# Fitting a nanobody to the helical face of ZapA

The surface this nanobody covered was built from two helical stretches of ZapA, a cell division protein from Parvularculaceae. It mixed an exposed tyrosine and nonpolar side chains with many acidic ones. All structures and binding outcomes here were predicted by computer, and none came from an assay.

Target sequence: MGQVTIAINGQNYNVTCDDGQEERLKELANYFDGHVSRLAAQIGNIADSRLMLLAGLTVCDELKEAQLLIRDLEDESGLTSEKGAAEIIKSVTDRVHEIAERLEEPSTTA

Starting nanobody: QVQLVESGGGLVQAGGSLRLSCAASGSGSNFAIIGWYRQAPGKQRELVAAIVIFRGERYADSVKGRFTLSRDNAKNTVYLQMNSLKPEDTAVYYCNVYEGQRYWGQGTQVTVSS

Predicted starting complex, target first:
Amino acid sequence: MGQVTIAINGQNYNVTCDDGQEERLKELANYFDGHVSRLAAQIGNIADSRLMLLAGLTVCDELKEAQLLIRDLEDESGLTSEKGAAEIIKSVTDRVHEIAERLEEPSTTA
Amino acid sequence: QVQLVESGGGLVQAGGSLRLSCAASGSGSNFAIIGWYRQAPGKQRELVAAIVIFRGERYADSVKGRFTLSRDNAKNTVYLQMNSLKPEDTAVYYCNVYEGQRYWGQGTQVTVSS
């Protein structure tokens, strides 16, 4: 059982994770913070909740593009593996769900 | 904005190897989706290989086992190692990233002679 401190737009969160997941969680947080920080610089004065929403939608857009790109590679092979694509999508969905459950109890530093 | 510069193309005999580079500058260094495309004369541009952040690499069947993607985050550069090259691999190779919109490089010519 591990704990990781992550920073999103200058705010710290302590997140509990399974042993061995600390580095992965830091990578995800750094990636997400990159989107949040760029949006904050572009938009300026905006509520944190709306900023996080926009960053989340940006990540969803990237997921959709990744799915299309993977499908394009399978179609070019002359072989459509709808079963393989569905398993990949399910795996990504399961990981996002797992991460969301871990973020339900945000850290308190006080 | 993102700018991409491909390099490493050239003329090589069949069975040879080349390593293409795609150096990115501009926005953030953590591109979620990086693709390599190629376009032979008179053909449509086709996706050859892609790397998706946190998911790894995908390849078209025509290049699987011969081409390998890798990434150097410190240099903001993606490489396409092309081995066992065939004349049908002759094309202009373009790298592409998606970050809110799609960005393309200028292309690098790869010519494989028999």
């Amino acid at each position: 059982m591990g704990q990781v401190t992550i920073a999103i737009n200058g705010q710290n969160y302590n997140v509990t994770c399974d042993d061995g997941q600390e580095e992965r969680l830091k990578e995800l947080a750094n990636y997400f913070d990159g989107h949040v920080s760029r949006l904050a610089a572009q938009i300026g004065n905006i509520a944190d909740s709306r900023l996080m929403l926009l960053a989340g939608l940006t990540v969803c857009d990237e997921l959709k593009e990744a799915q299309l790109l993977i499908r394009d590679l399978e179609d070019e092979s002359g072989l459509t593996s709808e079963k393989g694509a569905a398993e990949i999508i399910k795996s990504v969905t399961d990981r996002v769900h797992e991460i969301a459950e871990r973020l339900e109890e945000p850290s308190t530093t006080a | 904005q993102v700018q991409l510069v491909e390099s490493g193309g050239g003329l090589v005999q069949a069975g040879g190897s080349l390593r293409l580079s795609c150096a990115a500058s501009g926005s953030g260094s953590n591109f979620a989706i990086i693709g390599w495309y190629r376009q032979a004369p008179g053909k449509q541009r086709e996706l050859v290989a892609a790397i998706v952040i946190f998911r790894g690499e995908r390849y078209a069947d025509s290049v699987k086992g011969r081409f390998t993607l890798s990434r150097d985050n410190a240099k903001n550069t993606v490489y396409l190692q092309m081995n066992s090259l065939k004349p049908e691999d002759t094309a202009v190779y373009y790298c592409n990233v998606y970050e809110g919109q799609r960005y393309w490089g200028q292309g690098t010519q790869v010519t494989v002679s028999s």

Numbering runs sequentially along each chain, without an antibody scheme. At the start, the binder's CDR1 and CDR2 loops met the target's Y31, CDR2 and the framework covered its L69 and L73, and CDR3 reached its R38, D61 and E65. Each trial was built on, and compared with, the best design so far.

## The CDR1 and CDR2 loops

Trial 1 swapped R to G at position 55, in CDR2, and was predicted to make binding no different. Neither residue held a steady contact with the target, and losing the packing of the binder's A50 on the target's L69 carried no evident cost. The starting design stayed.

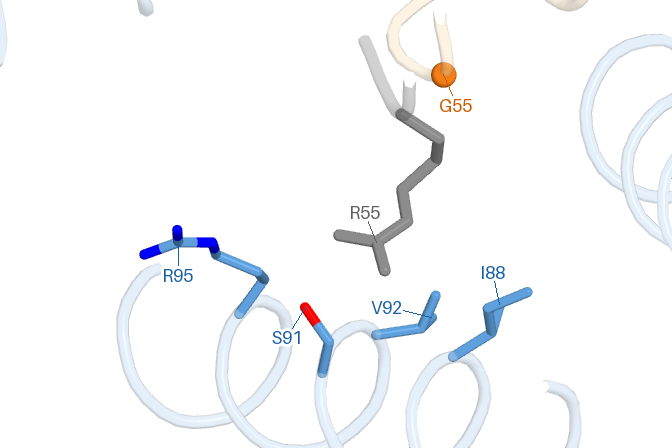
R to G at position 55 with the target's I88, S91, V92 and R95; close-ups show old side chains in gray, new ones in orange and target residues in blue. Here and below, any dashes link polar atoms that lie close in one sampled model; the text follows the consensus of the predictions, so the two can differ.

Trial 2 tried A to Y at position 32, in CDR1, with no effect on affinity expected. Alanine had rested on the target's Y31, and tyrosine also reached H35. There seemed to be room for a ring but little reward, and the swap was dropped.

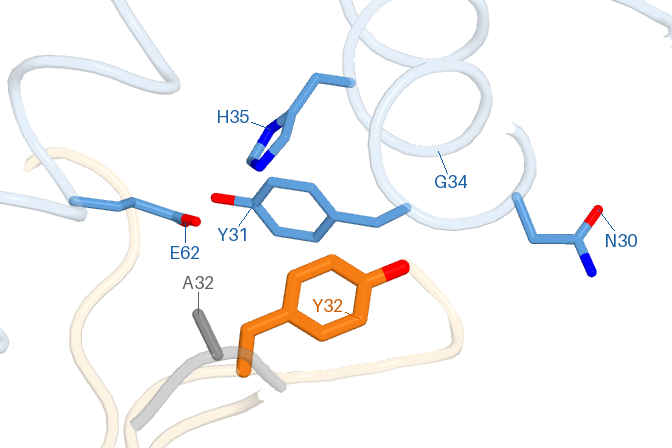
A to Y at position 32, with the target's Y31, H35 and E62.

Trial 3 paired G to D at position 28 with I to R at position 33, a probable impairment of binding. G28 had only grazed the target's R38, while I33 had packed on its E62, E65 and A66. Arginine might seem suited to those acids, but the variant found no reliable placement. Neither swap could be blamed alone, and neither was kept.

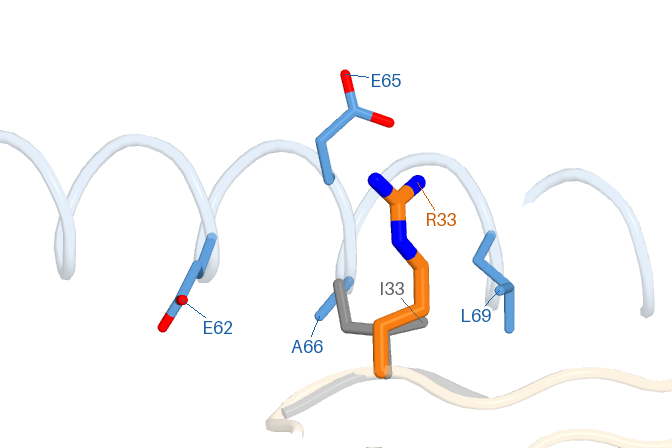
I to R at position 33, laid onto the earlier pose, with the target's E62, E65, A66 and L69.

## Around the target's Y31 and acidic patch

Trial 4 combined F to G at position 54 with Y to H at position 98, and the binder was predicted to underperform the best design so far. F54 had covered the target's E27, L28 and Y31, while Y98, in CDR3, had hydrogen-bonded to its D61 and packed on D61 and E65. The discarded variant had no convincing pose, perhaps partly because glycine left nothing to cover the first patch.

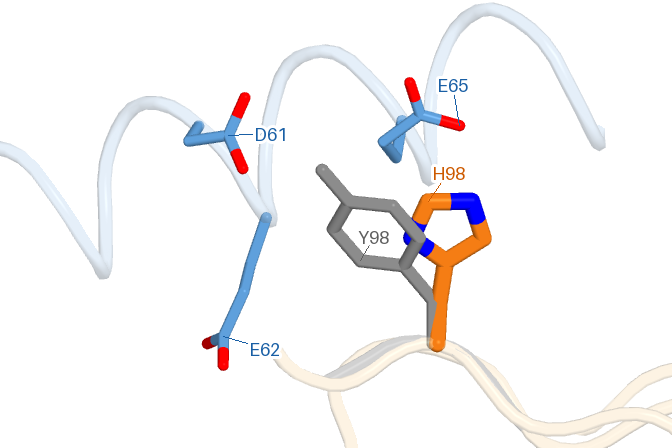
Y to H at position 98, laid onto the earlier pose, with the target's D61, E62 and E65.

Trial 5, I to Y at position 53 with Y to H at position 98, probably impaired binding. I53 had leaned on the target's Y31, but the variant's placement was uncertain, and it was set aside. Histidine 98 was a suspect in both this trial and the previous one, though it was never tested alone.

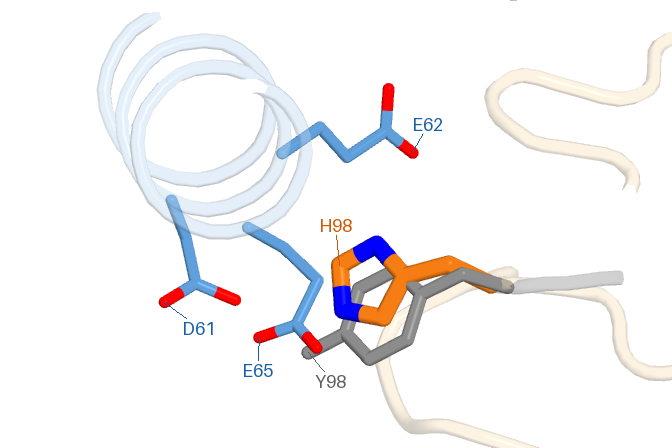
Y to H at position 98, with the target's D61, E62 and E65.

Trial 6 brought G to E at position 28 and N to T at position 30, and predicted binding stayed about the same. Glutamate found no steady partner, and threonine only brushed the target's Y31, where asparagine had packed. This end of CDR1 appeared tolerant, and neither swap was kept.

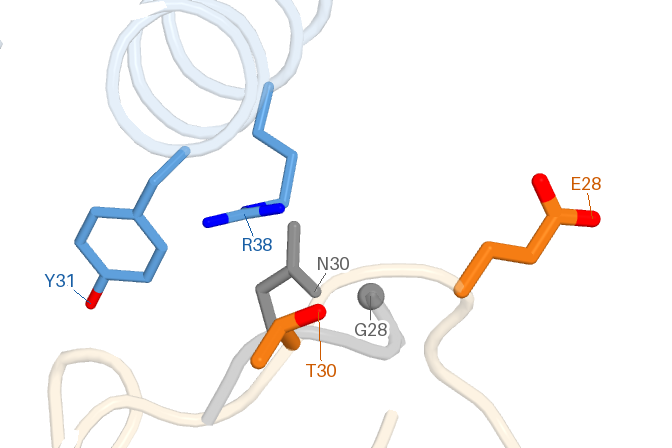
N to T at position 30 and G to E at position 28, with the target's Y31 and R38.

Trial 7 swapped Y to M at position 98 and was predicted to make binding tighter. Methionine gave up the hydrogen bond to the target's D61 but packed on D61, E62 and E65. The backbone of the binder's G100 gained a hydrogen bond to E62, and an unfavorable approach between the binder's E46 and the target's E76 disappeared. A flexible chain may have fitted along the acidic side chains better than a ring. This became the best design so far.

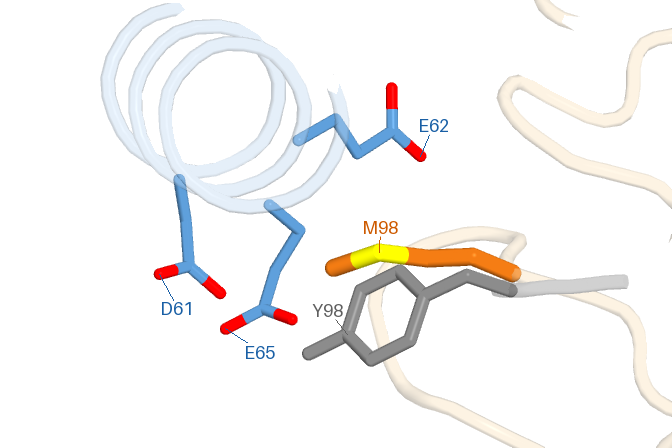
Y to M at position 98, with the target's D61, E62 and E65.

## The loops between the helices

Trial 8 made three swaps: A to H at position 32, F to R at position 54 and R to Y at position 55. The expected effect on affinity was strongly detrimental. In the M98 design, A32 had packed on the target's E62, R55 on its I70, and F54 on its E27, L28 and Y31. No dependable pose emerged, and all three were dropped. Losing the aromatic ring at 54 was a plausible but unisolated cause.

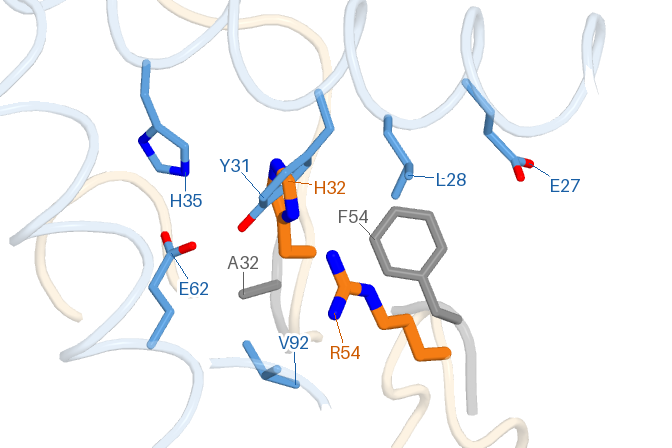
A to H at position 32 and F to R at position 54, laid onto the earlier pose, with the target's E27, L28, Y31 and E62.

Trial 9, N to Q at position 30, was a probable wash for binding. Both amides packed on the target's Y31, and the longer one simply moved a hydrogen bond from the backbone of the target's N30 to that of Y31. Asparagine stayed.

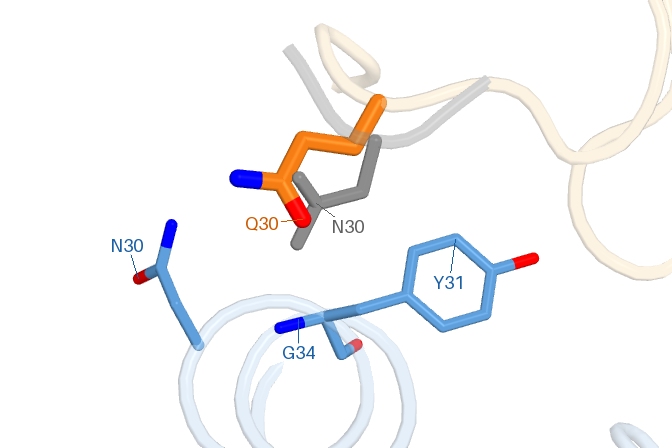
N to Q at position 30, with the target's N30, Y31 and G34.

With trial 10's F to Y at position 31, R to H at position 55 and G to N at position 100, the binder was expected to underperform the best design so far. The pose shifted, and either ring at 31 only skimmed the target's Y31. Histidine lost the contact with I70, and asparagine traded glycine's backbone bond to E62 for glancing contacts with the target's H35, Q42 and T58. Either loss could have mattered, and nothing was carried forward.

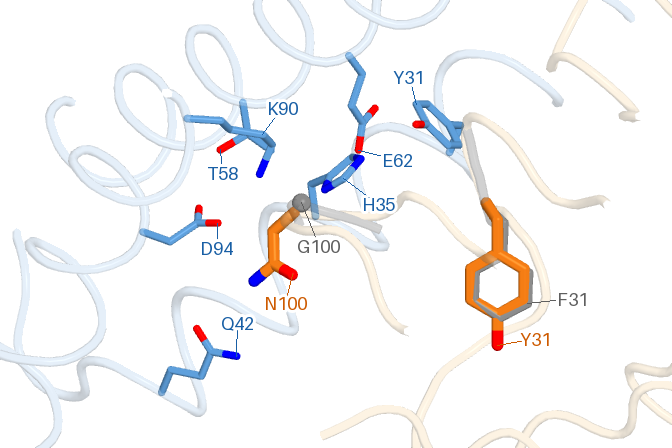
G to N at position 100 and F to Y at position 31, with the old binder laid onto the new pose and the target's Y31, H35, Q42, T58 and E62.

Trial 11, I to W at position 33 with R to H at position 102, probably impaired binding. Tryptophan packed on the target's E65, A66 and L69 as isoleucine had, while the salt bridge from 102 to E65 became a hydrogen bond. The pose moved: the binder's N30 bonded to the target's Y31 backbone, but its A50, M98 and E99 lost packing on L69, E65 and R38, respectively. Extra bulk or lost charge could have been responsible, and both swaps were dropped.

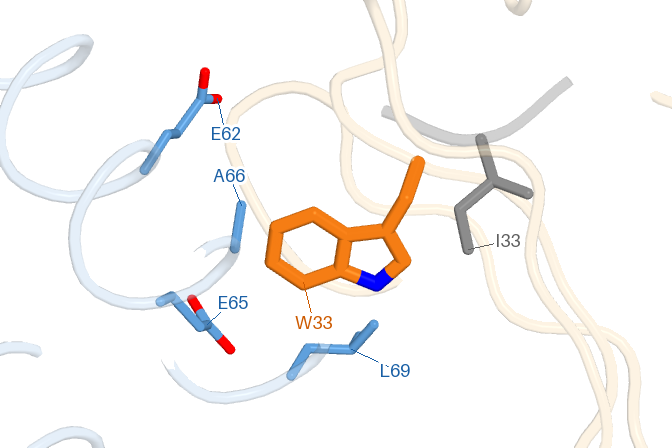
I to W at position 33, with the target's E62, E65, A66 and L69.

## The nonpolar strip and the helix opposite

Trial 12 combined F to L at position 31, V to K at position 52 and Y to W at position 59, and predicted binding was far weaker. The old residues had made only light contacts: F31 with the target's Y31, V52 with its A66, L69 and I70, and Y59 with its L73. The discarded variant had no trustworthy pose, possibly because lysine brought charge and length to a nonpolar spot.

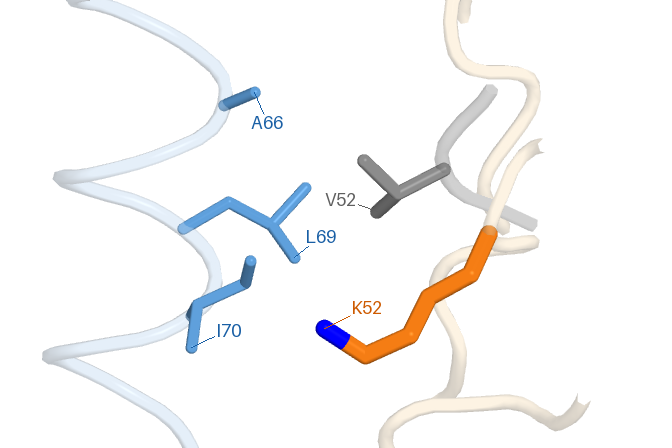
V to K at position 52, laid onto the earlier pose, with the target's A66, L69 and I70.

Trial 13 introduced F to W at position 54 and E to Q at position 99, and was expected to make binding tighter. Tryptophan kept the packing on the target's E27, L28 and Y31 and added a hydrogen bond to E27, which phenylalanine cannot donate. Glutamine still packed on the target's R38 but gave up the salt bridge. The swaps could not be credited separately, and both joined M98 in the best design so far.

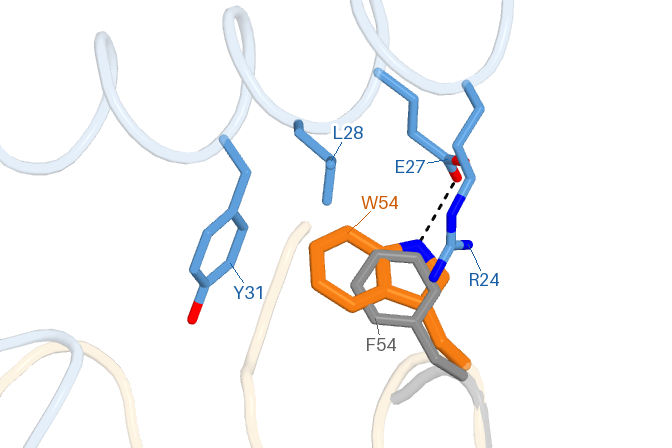
F to W at position 54, with the old binder laid onto the new pose and the target's E27, L28 and Y31.

Trial 14 tried V to E at position 52 alone, and the predicted effect on affinity was strongly detrimental. Valine had packed on the target's I70, whereas glutamate left the binder without a credible placement. Burying a longer, charged side chain there was probably costly, as trial 12 had hinted. Valine stayed.

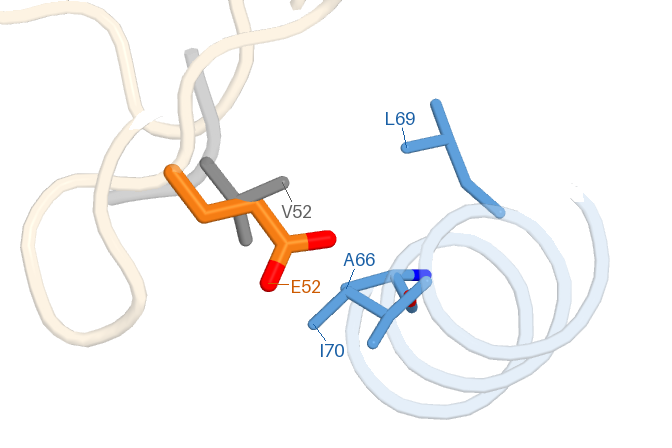
V to E at position 52, laid onto the earlier pose, with the target's A66, L69 and I70.

Trial 15 combined V to F at position 52, W to R at position 54 and R to T at position 58, a probable large impairment of binding. These positions had contacted the target's I70, its patch around Y31 and its L73, respectively. No reliable pose remained, and the swaps were dropped. Phenylalanine may have been too bulky at 52, but the other swaps could equally explain the result.

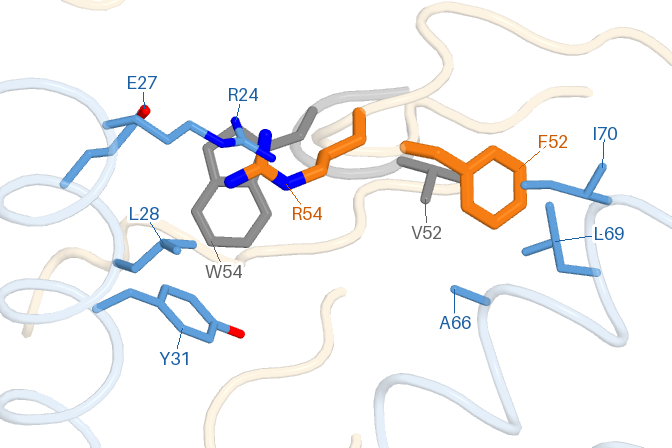
W to R at position 54 and V to F at position 52, laid onto the earlier pose, with the target's E27, L28, Y31, A66, L69 and I70.

With trial 16's G to L at position 28, N to Q at position 30 and R to V at position 55, the binder was predicted to outperform the best design so far. Like glycine, leucine had no steady contact. Glutamine exchanged packing on the target's Y31 for a hydrogen bond to its R38, and valine packed on I70 as arginine had, without the charge. Glutamine alone had made no difference in trial 9, so the gain could not be pinned on it. All three were kept.

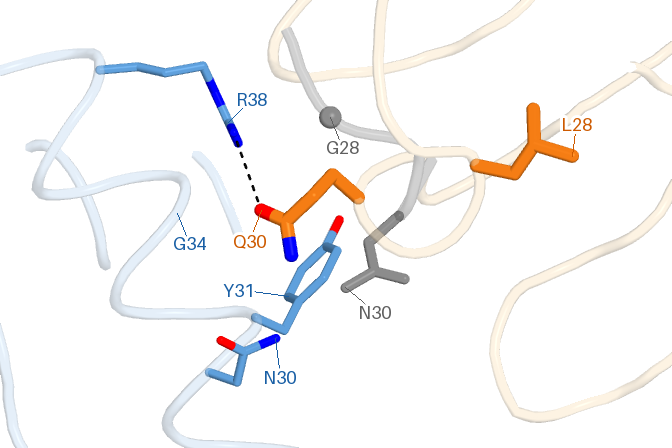
N to Q at position 30 and G to L at position 28, with the target's N30, Y31, G34 and R38.

## The whole interface

The design from trial 16 was the overall best, carrying the new residues L28, Q30, W54, V55, M98 and Q99. It had a confidently modelled interface and was predicted to bind far better than the start.

Final nanobody: QVQLVESGGGLVQAGGSLRLSCAASGSLSQFAIIGWYRQAPGKQRELVAAIVIWVGERYADSVKGRFTLSRDNAKNTVYLQMNSLKPEDTAVYYCNVMQGQRYWGQGTQVTVSS

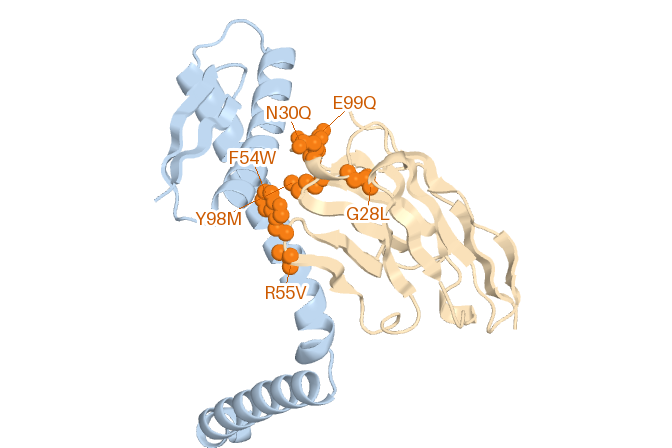
The final complex, with the target in pale blue, the binder in pale orange and side chains that differ from the start as orange spheres.

The predictions favored an aromatic residue at binder position 54 over the target's E27, L28 and Y31, with I53 alongside. They favored aliphatic side chains at 33, 47, 50, 52 and 55 along the target's strip from A66 to L73, where the binder's R58 also packed. On the target's D61, E62 and E65, they favored flexible methionine at 98, supported by the G100 backbone and the charge of R102. Glutamines at 30 and 99 sufficed to meet the target's R38.

The clearest thing to avoid was replacing the small valine at 52 with a charged residue. Losing the ring at 54, enlarging 33, placing histidine at 98, and replacing G100 or R102 also accompanied weaker predicted binding, though only in combination with other swaps.